# A helical minibinder against a Bacillaceae Coat F domain

The target, a Coat F domain-containing protein from Bacillaceae: MSDETKESLLIETVKTQHAILELLNSSLLETIKHQKSLPKDEQNQDLVHFSEQMRTVVARKPKLKNNYQKLNDQYGLSFND

The starting binder, 77 residues long: SKEEIIEEIEEKIKKFMELLMKLIELLMKFMDSGKFDPELKKEIFKVFEKLVDTEEKIQDILAKFLEAIKEEEEEEQ

Computed backbone of the complex, before any changes:
């Protein structure tokens, strides 16, 4: 297998790993939105709080978003469908 | 060297997969319990922080590796 093929597989793996984190992060947001669409007495506040706290873990990592954007913009690595 | 950088990325990719599997296991246990067990929540956040941090490091190393290759190609022209 050529060096270009190995580099391509590594890049695709990193794209997949980033997509997994984005899916998790967006699933947490959809959970929050769903709970907040319910009447207040039916909302699970513990689930909302947990979901919000998990999203702060991603938000505290600005290098993750910046490195992803740099890979997209400068090297033509489209991570978004 | 290129080989050392690639090996570091591969090792961290493996670590990411291990952390992801652990996170999934913990989340399933957490949801099955029906309670917001503070010790399980603490472990979930510990694992998730490591998972996100690992991916950030992988992307940082890859970005710097690709930038160095691009600069080398420009100097050859």
């Amino acid at each position: 297998m050529s060096d270009e093929t190995k580099e391509s597989l590594l890049i695709e793996t990193v794209k997949t790993q980033h997509a997994i984190l984005e899916l998790l992060n967006s699933s947490l947001l959809e959970t929050i939105k769903h709970q907040k669409s319910l009447p207040k007495d039916e909302q699970n506040q513990d689930l909302v709080h947990f979901s919000e706290q998990m999203r702060t873990v991603v938000a505290r990592k600005p290098k993750l978003k910046n490195n992803y954007q740099k890979l997209n913009d400068q090297y033509g690595l489209s991570f978004n469908d | 060297s290129k080989e050392e950088i690639i090996e570091e990325i591969e090792e961290k990719i493996k670590k990411f997969m291990e952390l992801l599997m652990k996170l999934i296991e913990l989340l399933m246990k957490f949801m099955d319990s029906g309670k917001f067990d503070p010790e399980l929540k603490k472990e979930i956040f510990k694992v998730f922080e490591k998972l996100v941090d690992t991916e950030e490091k992988i992307q940082d190393i890859l970005a710097k590796f690709l930038e160095a290759i691009k600069e080398e190609e420009e100097e050859e022209q």

The site was a long, mostly helical surface. The binder's first helix lay along target residues from Lys6 to Leu21, and its connecting loop sat near target Asp46 and Leu47. Its second helix ran from target Phe50 and Met54, past the basic stretch of Arg60, Lys61 and Lys63, to Leu71 and Tyr75.

All structures and binding effects here were computed rather than measured, and could be mistaken. Each design was compared with its parent, the best design up to that point.

## The middle of the second helix

As far as binding the target went, Ile58Ser was predicted to be beneficial. Both the isoleucine and the smaller, polar serine rested against target Val14. Elsewhere, binder Ile13 reached Val14 and binder Ile44 reached target Met54, while other contacts dropped away. The local contacts did not explain the gain, but Ser58 was carried forward.

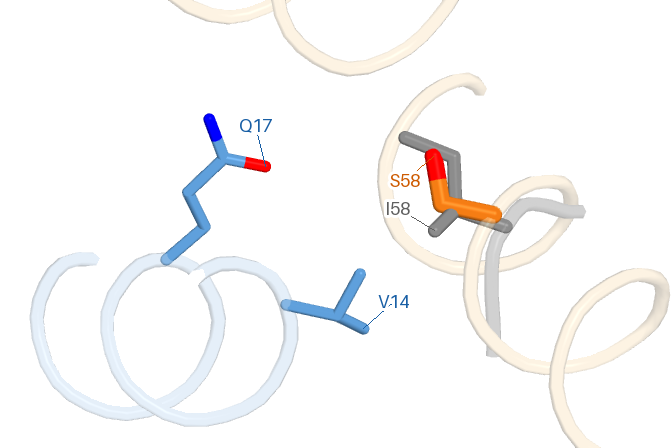
Ile58Ser near target Val14 and Gln17, with the old side chain gray, the new one orange and target residues blue. The close-ups each come from a single predicted structure, whose polar contacts are dashed; a bond that most other predictions lack is treated as absent in the text.

The design with Ile13Gly and Gln59Ala gave a predicted loss of affinity. In the first helix, Ile13 had covered target Thr13, Val14 and Gln17, which glycine could not do. Gln59 had hydrogen-bonded to target His18 and lain against Asn67, Tyr68 and Leu71, whereas alanine only grazed that pocket. Either truncation could have been responsible.

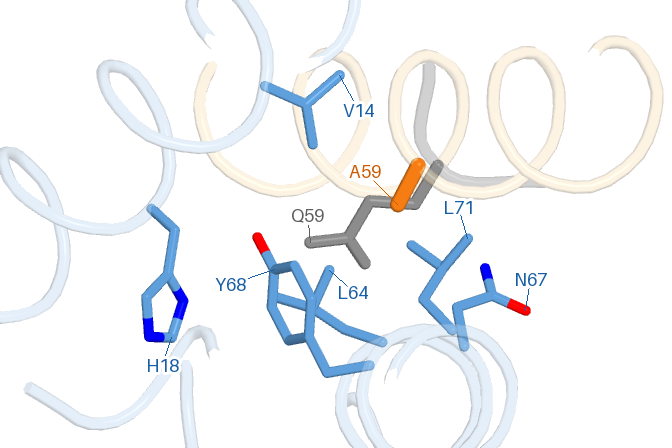
Gln59Ala among target His18, Asn67, Tyr68 and Leu71.

With Asp60Glu, modelled binding appeared unaffected. The aspartate's salt bridge to target Lys63 disappeared, and the longer glutamate merely brushed target Asn67. That ion pair seemed to count for little, and the parent was retained.

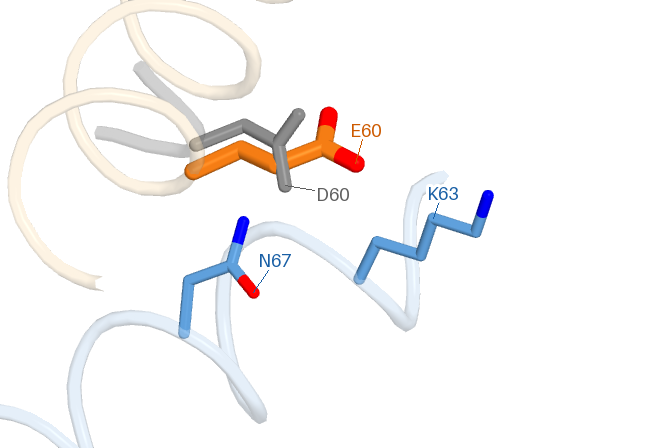
Asp60Glu beside target Lys63 and Asn67.

Checked in silico, Ile44Thr with Glu55Gly looked like a downgrade. Thr44 kept the isoleucine's contacts with target Phe50 and Met54. Glu55 had stretched across target Gln17, His18, Leu21 and Leu64 and hydrogen-bonded to the His18 backbone, and glycine gave up nearly all of this. Glycine also tends to weaken helices, making it the likelier cause.

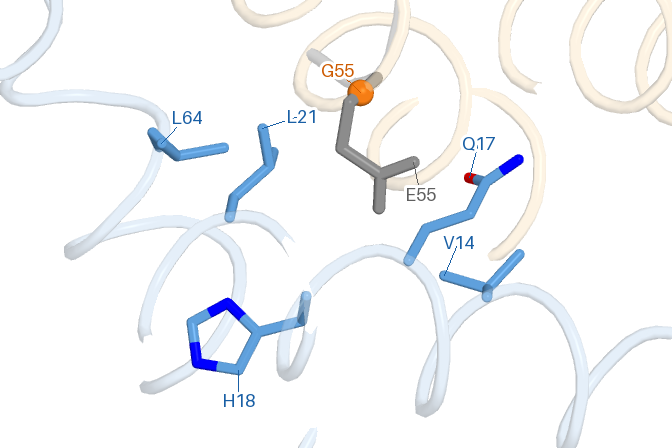
Glu55Gly facing target Gln17, His18, Leu21 and Leu64.

Met17Glu with Gln59Ile was computed to be detrimental. Binder position 17 hardly met the target before or after. Ile59 nestled against target Leu64, Asn67, Tyr68 and Phe79, but lost the glutamine's hydrogen bond to His18 and its contact with Leu71. Both replacements of Gln59 had now accompanied a loss, suggesting that the pocket suited a polar tip, though neither was tried alone.

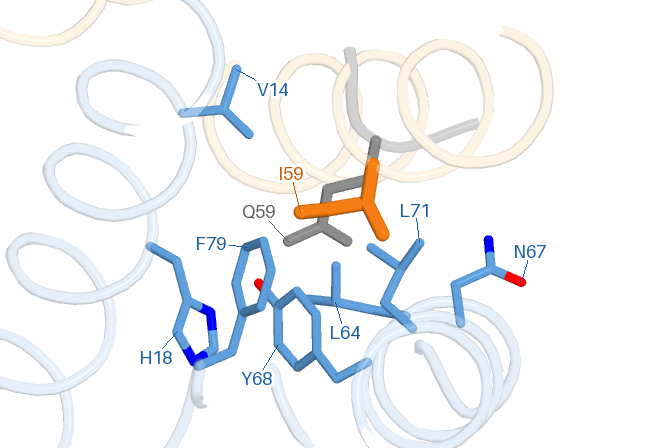
Gln59Ile among target His18, Leu64, Asn67, Tyr68, Leu71 and Phe79.

## The two ends of the site

Lys41Val with Phe45Val came out at predicted parity. Early in the second helix, Val41 leaned on target Phe50 as the lysine had. Val45 largely withdrew from target Gln53, Met54 and Val57, so the ring that had covered them appeared dispensable. Neither edit was kept.

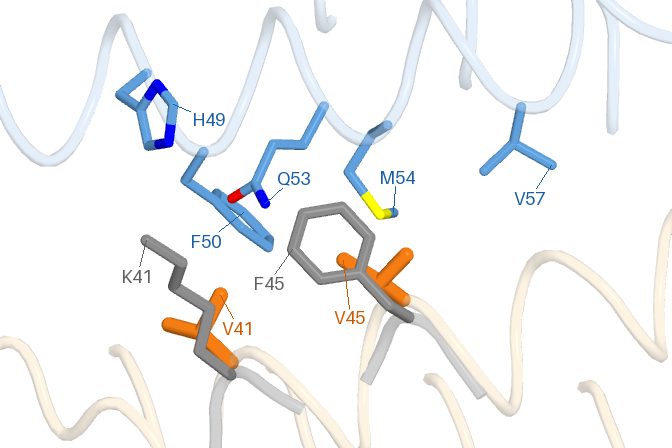
Phe45Val and Lys41Val near target Phe50, Gln53, Met54 and Val57.

In the presence of Ala63Leu and Leu66Phe, modelled binding appeared enhanced. Toward the other end of that helix, Ala63 had scarcely reached target Leu71, whereas leucine packed against Asn67, Lys70 and Leu71. Phe66 retained the contacts with target Ile11 and Tyr75. Fuller burial of this largely hydrophobic patch plausibly helped, although the edits were not separated. Both entered the parent.

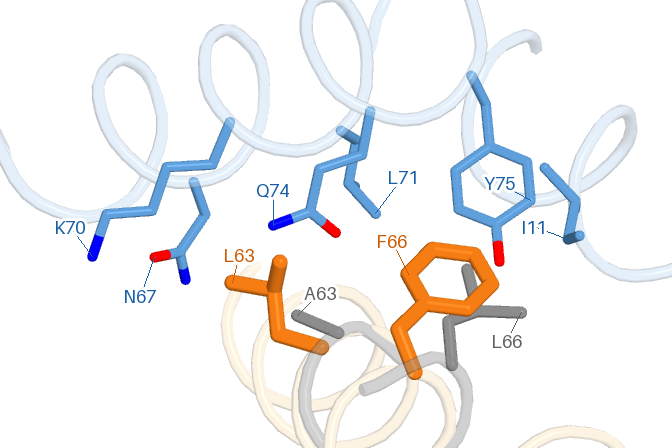
Leu66Phe and Ala63Leu against target Ile11, Asn67, Lys70, Leu71 and Tyr75.

Lys41Val on its own looked like a wash in the calculations. Either side chain touched target Phe50, suggesting that a little hydrocarbon sufficed here and the charge was optional.

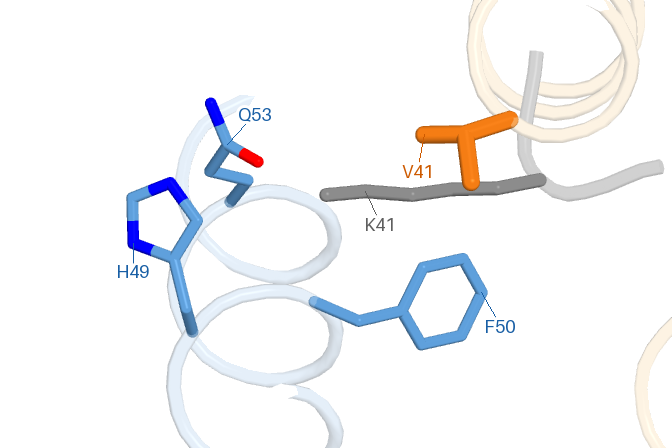
Lys41Val beside target His49, Phe50 and Gln53.

Lys2Gln with Leu63Phe was predicted to be strongly detrimental. At the binder's N-terminus, glutamine gave up the salt bridge to target Glu7. Phe63 kept target Lys70 and Leu71 but exchanged Asn67 for Tyr75. The rigid ring may have fitted less well than leucine, though neither change obviously explained so large a drop.

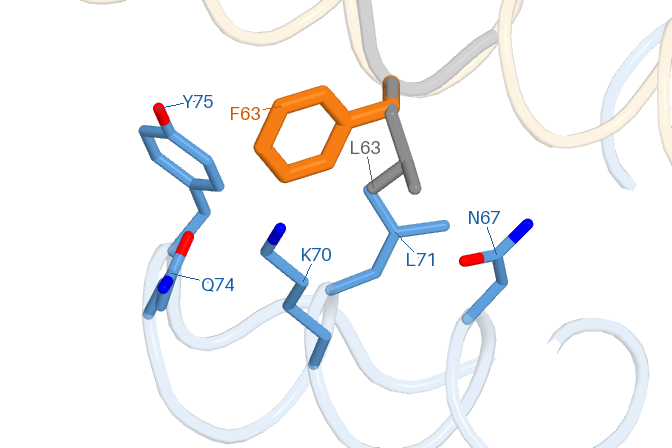
Leu63Phe near target Asn67, Lys70, Leu71 and Tyr75.

For Leu23Arg with Ile44Phe, the prediction was parity. From the first helix, arginine reached target Leu24, which the leucine had only skimmed. Phe44 met target Phe50 and Met54 just as isoleucine had. The extra bulk brought no evident benefit, and the parent stood.

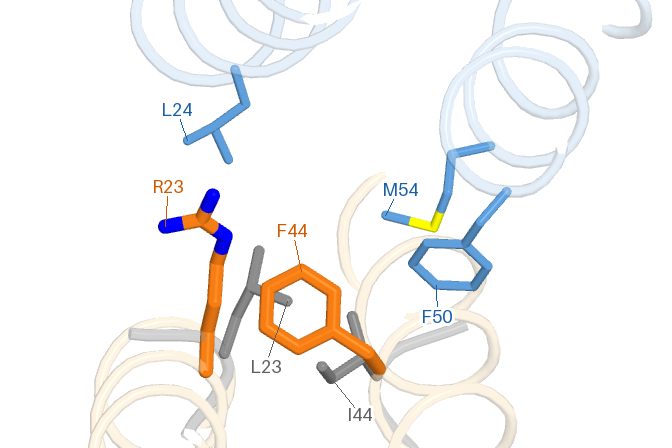
Ile44Phe and Leu23Arg near target Leu24, Phe50 and Met54.

With Lys2Tyr and Phe45Ala, computed binding appeared unchanged. Tyr2 lost the salt bridge to target Glu7, and Ala45 left target Gln53, Met54 and Val57 for a glancing contact with Phe50. Since losing the Lys2 bridge was tolerated here, Leu63Phe became the stronger suspect for the earlier large drop.

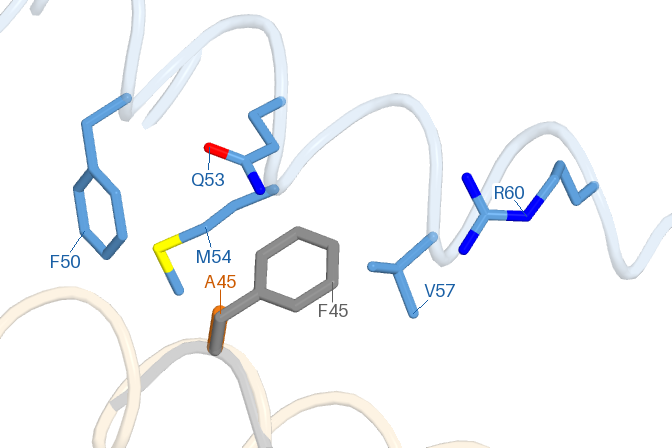
Phe45Ala facing target Phe50, Gln53, Met54 and Val57.

Glu25Ala with Lys41Val also looked like a wash when modelled. Position 25, in the binder's first helix, had no lasting contact with the target in either form, and Val41 again took the lysine's place on target Phe50.

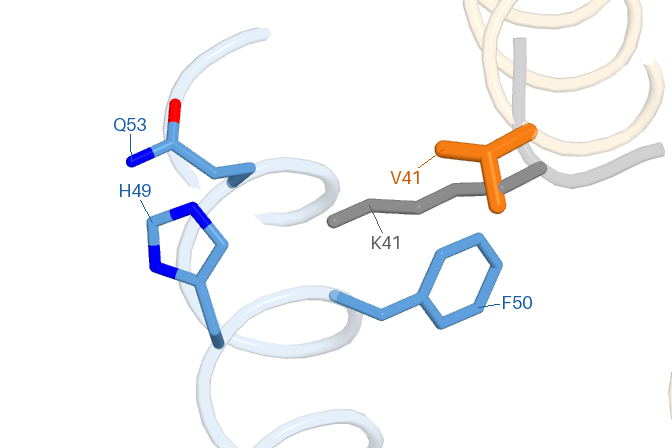
Lys41Val next to target His49, Phe50 and Gln53.

## The basic stretch and the binder's loop

For binding, Glu49Lys was predicted to be neutral. This second-helix residue still lay on target Val57, but the charge reversal removed its salt bridge to target Arg60. Exposed ion pairs compete with water and often contribute little, and a new bridge from binder Lys41 to target Asp46 may also have compensated. Glu49 stayed.

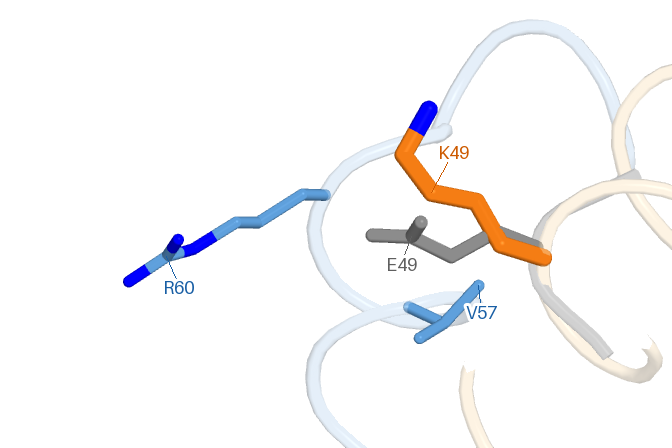
Glu49Lys beside target Val57 and Arg60.

Phe30Trp likewise gave predicted parity. Near the end of the first helix, the larger indole settled on target Leu47, which phenylalanine had only just reached. Extra contact at this edge apparently added little, and the edit was dropped.

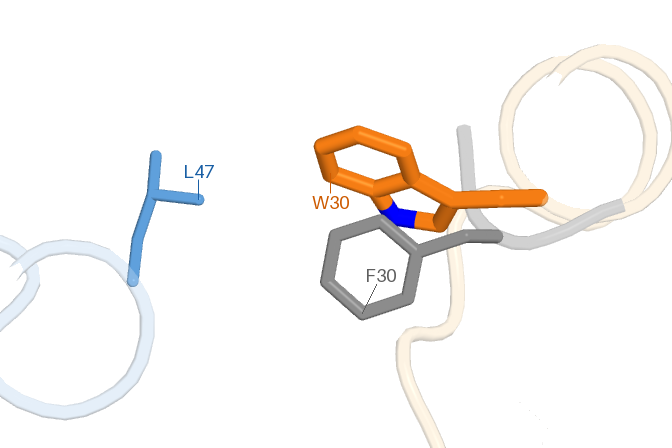
Phe30Trp beside target Leu47.

In the presence of Phe36Arg and Glu55Thr, modelled binding appeared greatly diminished. In the loop, Phe36 had rested on target Asp46, and arginine made only faint contact despite its complementary charge. Thr55 kept target Gln17, Leu21 and Leu64 but lost His18, including the backbone hydrogen bond. The glycine design had lost that bond too, which pointed toward Glu55, although the loop edit could have contributed.

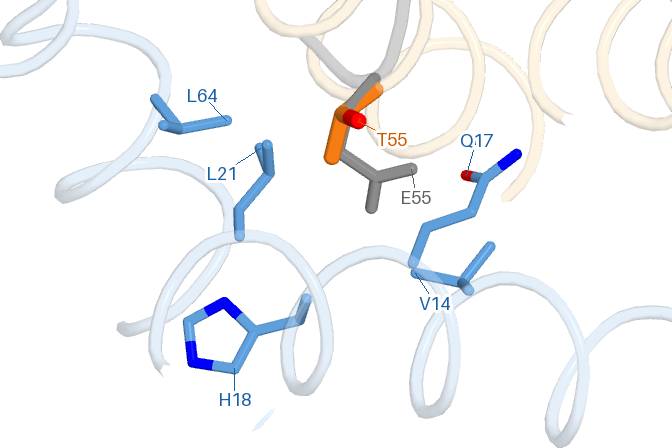
Glu55Thr facing target Gln17, His18, Leu21 and Leu64.

Checked computationally, Phe45Val with Glu56Ile looked like an upgrade. Val45 sat on target Phe50 and Met54, giving up Gln53 and Val57. Midway along the second helix, Glu56 had paired with target Lys61 and touched Lys63. Isoleucine instead packed against both lysines and Leu64, while binder Glu49 picked up a bridge to Lys61.

Lysine's long hydrocarbon stem can make a good hydrophobic partner. Because shrinking Phe45 had accompanied no change before, Ile56 was the more probable source of the gain. Both edits were carried forward.

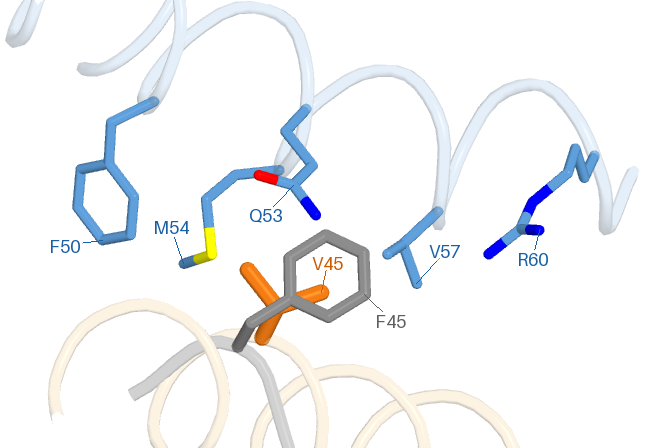
Phe45Val near target Phe50, Gln53, Met54 and Val57.

## The target's first helix and the surroundings of its Lys63

Ile13Gly with Phe65Tyr was computed to be neutral. Glycine surrendered the packing on target Leu10, Thr13 and Val14. Late in the second helix, Tyr65 stayed against target Glu7 and added a hydrogen bond to it. The two effects may have cancelled, or Ile13 mattered little, which would implicate Gln59Ala in the earlier loss. The parent was unchanged.

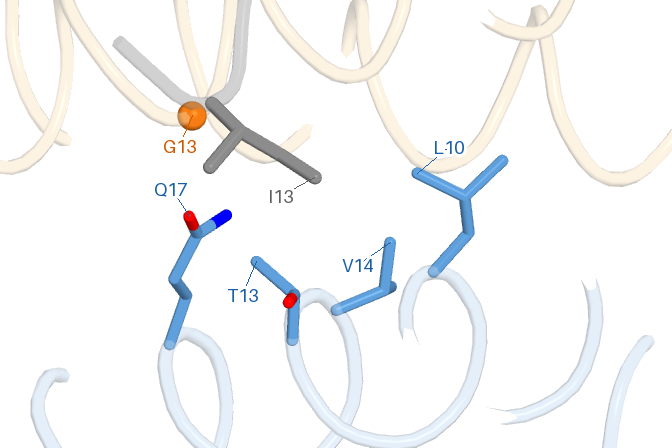
Ile13Gly facing target Leu10, Thr13, Val14 and Gln17.

Phe30Tyr with Asp60Glu left predicted affinity level. Either ring at position 30 touched target Phe50. Glu60 kept the salt bridge to target Lys63 this time but lost the aspartate's hydrogen bond to Asn67. The two acids again seemed interchangeable, and neither edit was adopted.

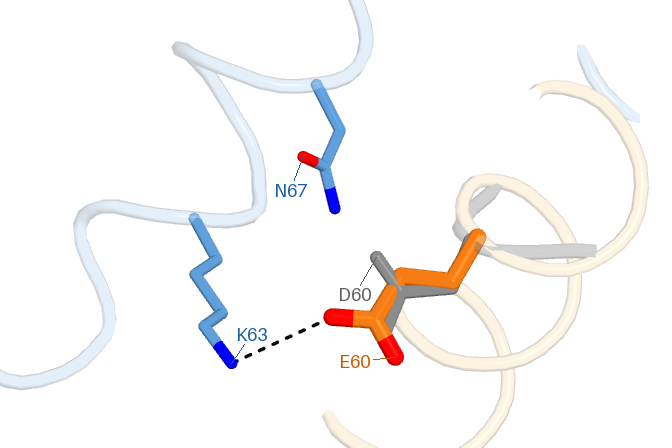
Asp60Glu next to target Lys63 and Asn67.

With Ile56Asp, modelled binding appeared sharply diminished. Aspartate still touched target Lys61 and Leu64 and even hydrogen-bonded to the Leu64 backbone, but it lost Lys63 and formed no salt bridge. It probably paid the cost of partly burying a charge while supplying little hydrophobic surface. This single edit supported the reading that position 56 suited a nonpolar side chain, despite its basic surroundings.

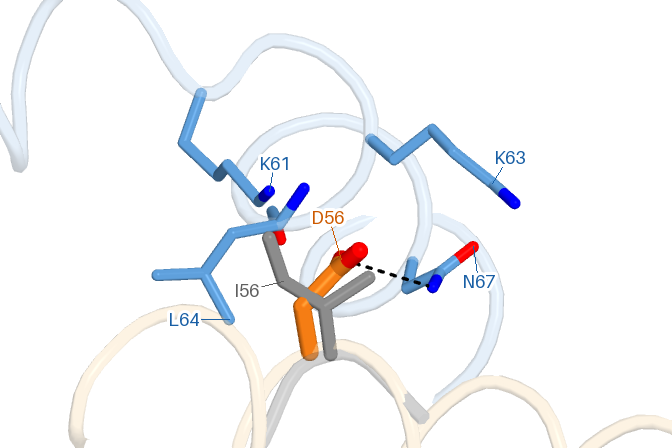
Ile56Asp among target Lys61, Lys63, Leu64 and Asn67.

## The final complex

The best design carried Phe45Val, Glu56Ile, Ile58Ser, Ala63Leu and Leu66Phe. It was predicted to bind far better than the start, with a confidently modelled interface.

Its sequence: SKEEIIEEIEEKIKKFMELLMKLIELLMKFMDSGKFDPELKKEIVKVFEKLVDTEIKSQDILLKFFEAIKEEEEEEQ

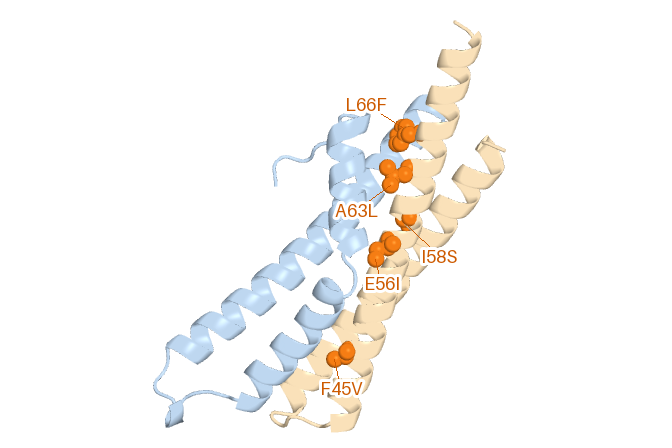
The final complex, with the target pale blue, the binder pale orange and side chains that differ from the start as orange spheres.

## What this target wants

The predictions favored a binder anchored by the middle and later turns of its second helix. They preferred isoleucine at position 56, against target Lys61, Lys63 and Leu64, and serine over isoleucine at 58. They also favored Leu63 and Phe66 as a pair, over target Ile11, Leu71 and Tyr75. Long polar side chains at binder Glu55 and Gln59 appeared worth preserving, as did Phe36 in the loop, though all three were changed only alongside other edits. Binder Phe16, Phe48, Leu51, Val52 and Leu62 supplied further hydrophobic packing but went untested.

Binder positions 30, 41, 45, 49 and 60 tolerated the substitutions tried, and individual salt bridges seemed to matter little. The clearest thing to avoid, by these predictions, was aspartate at 56. Less certainly, they argued against phenylalanine at 63, arginine at 36, and shortening Glu55 or Gln59 or stripping them of their hydrogen-bonding tips.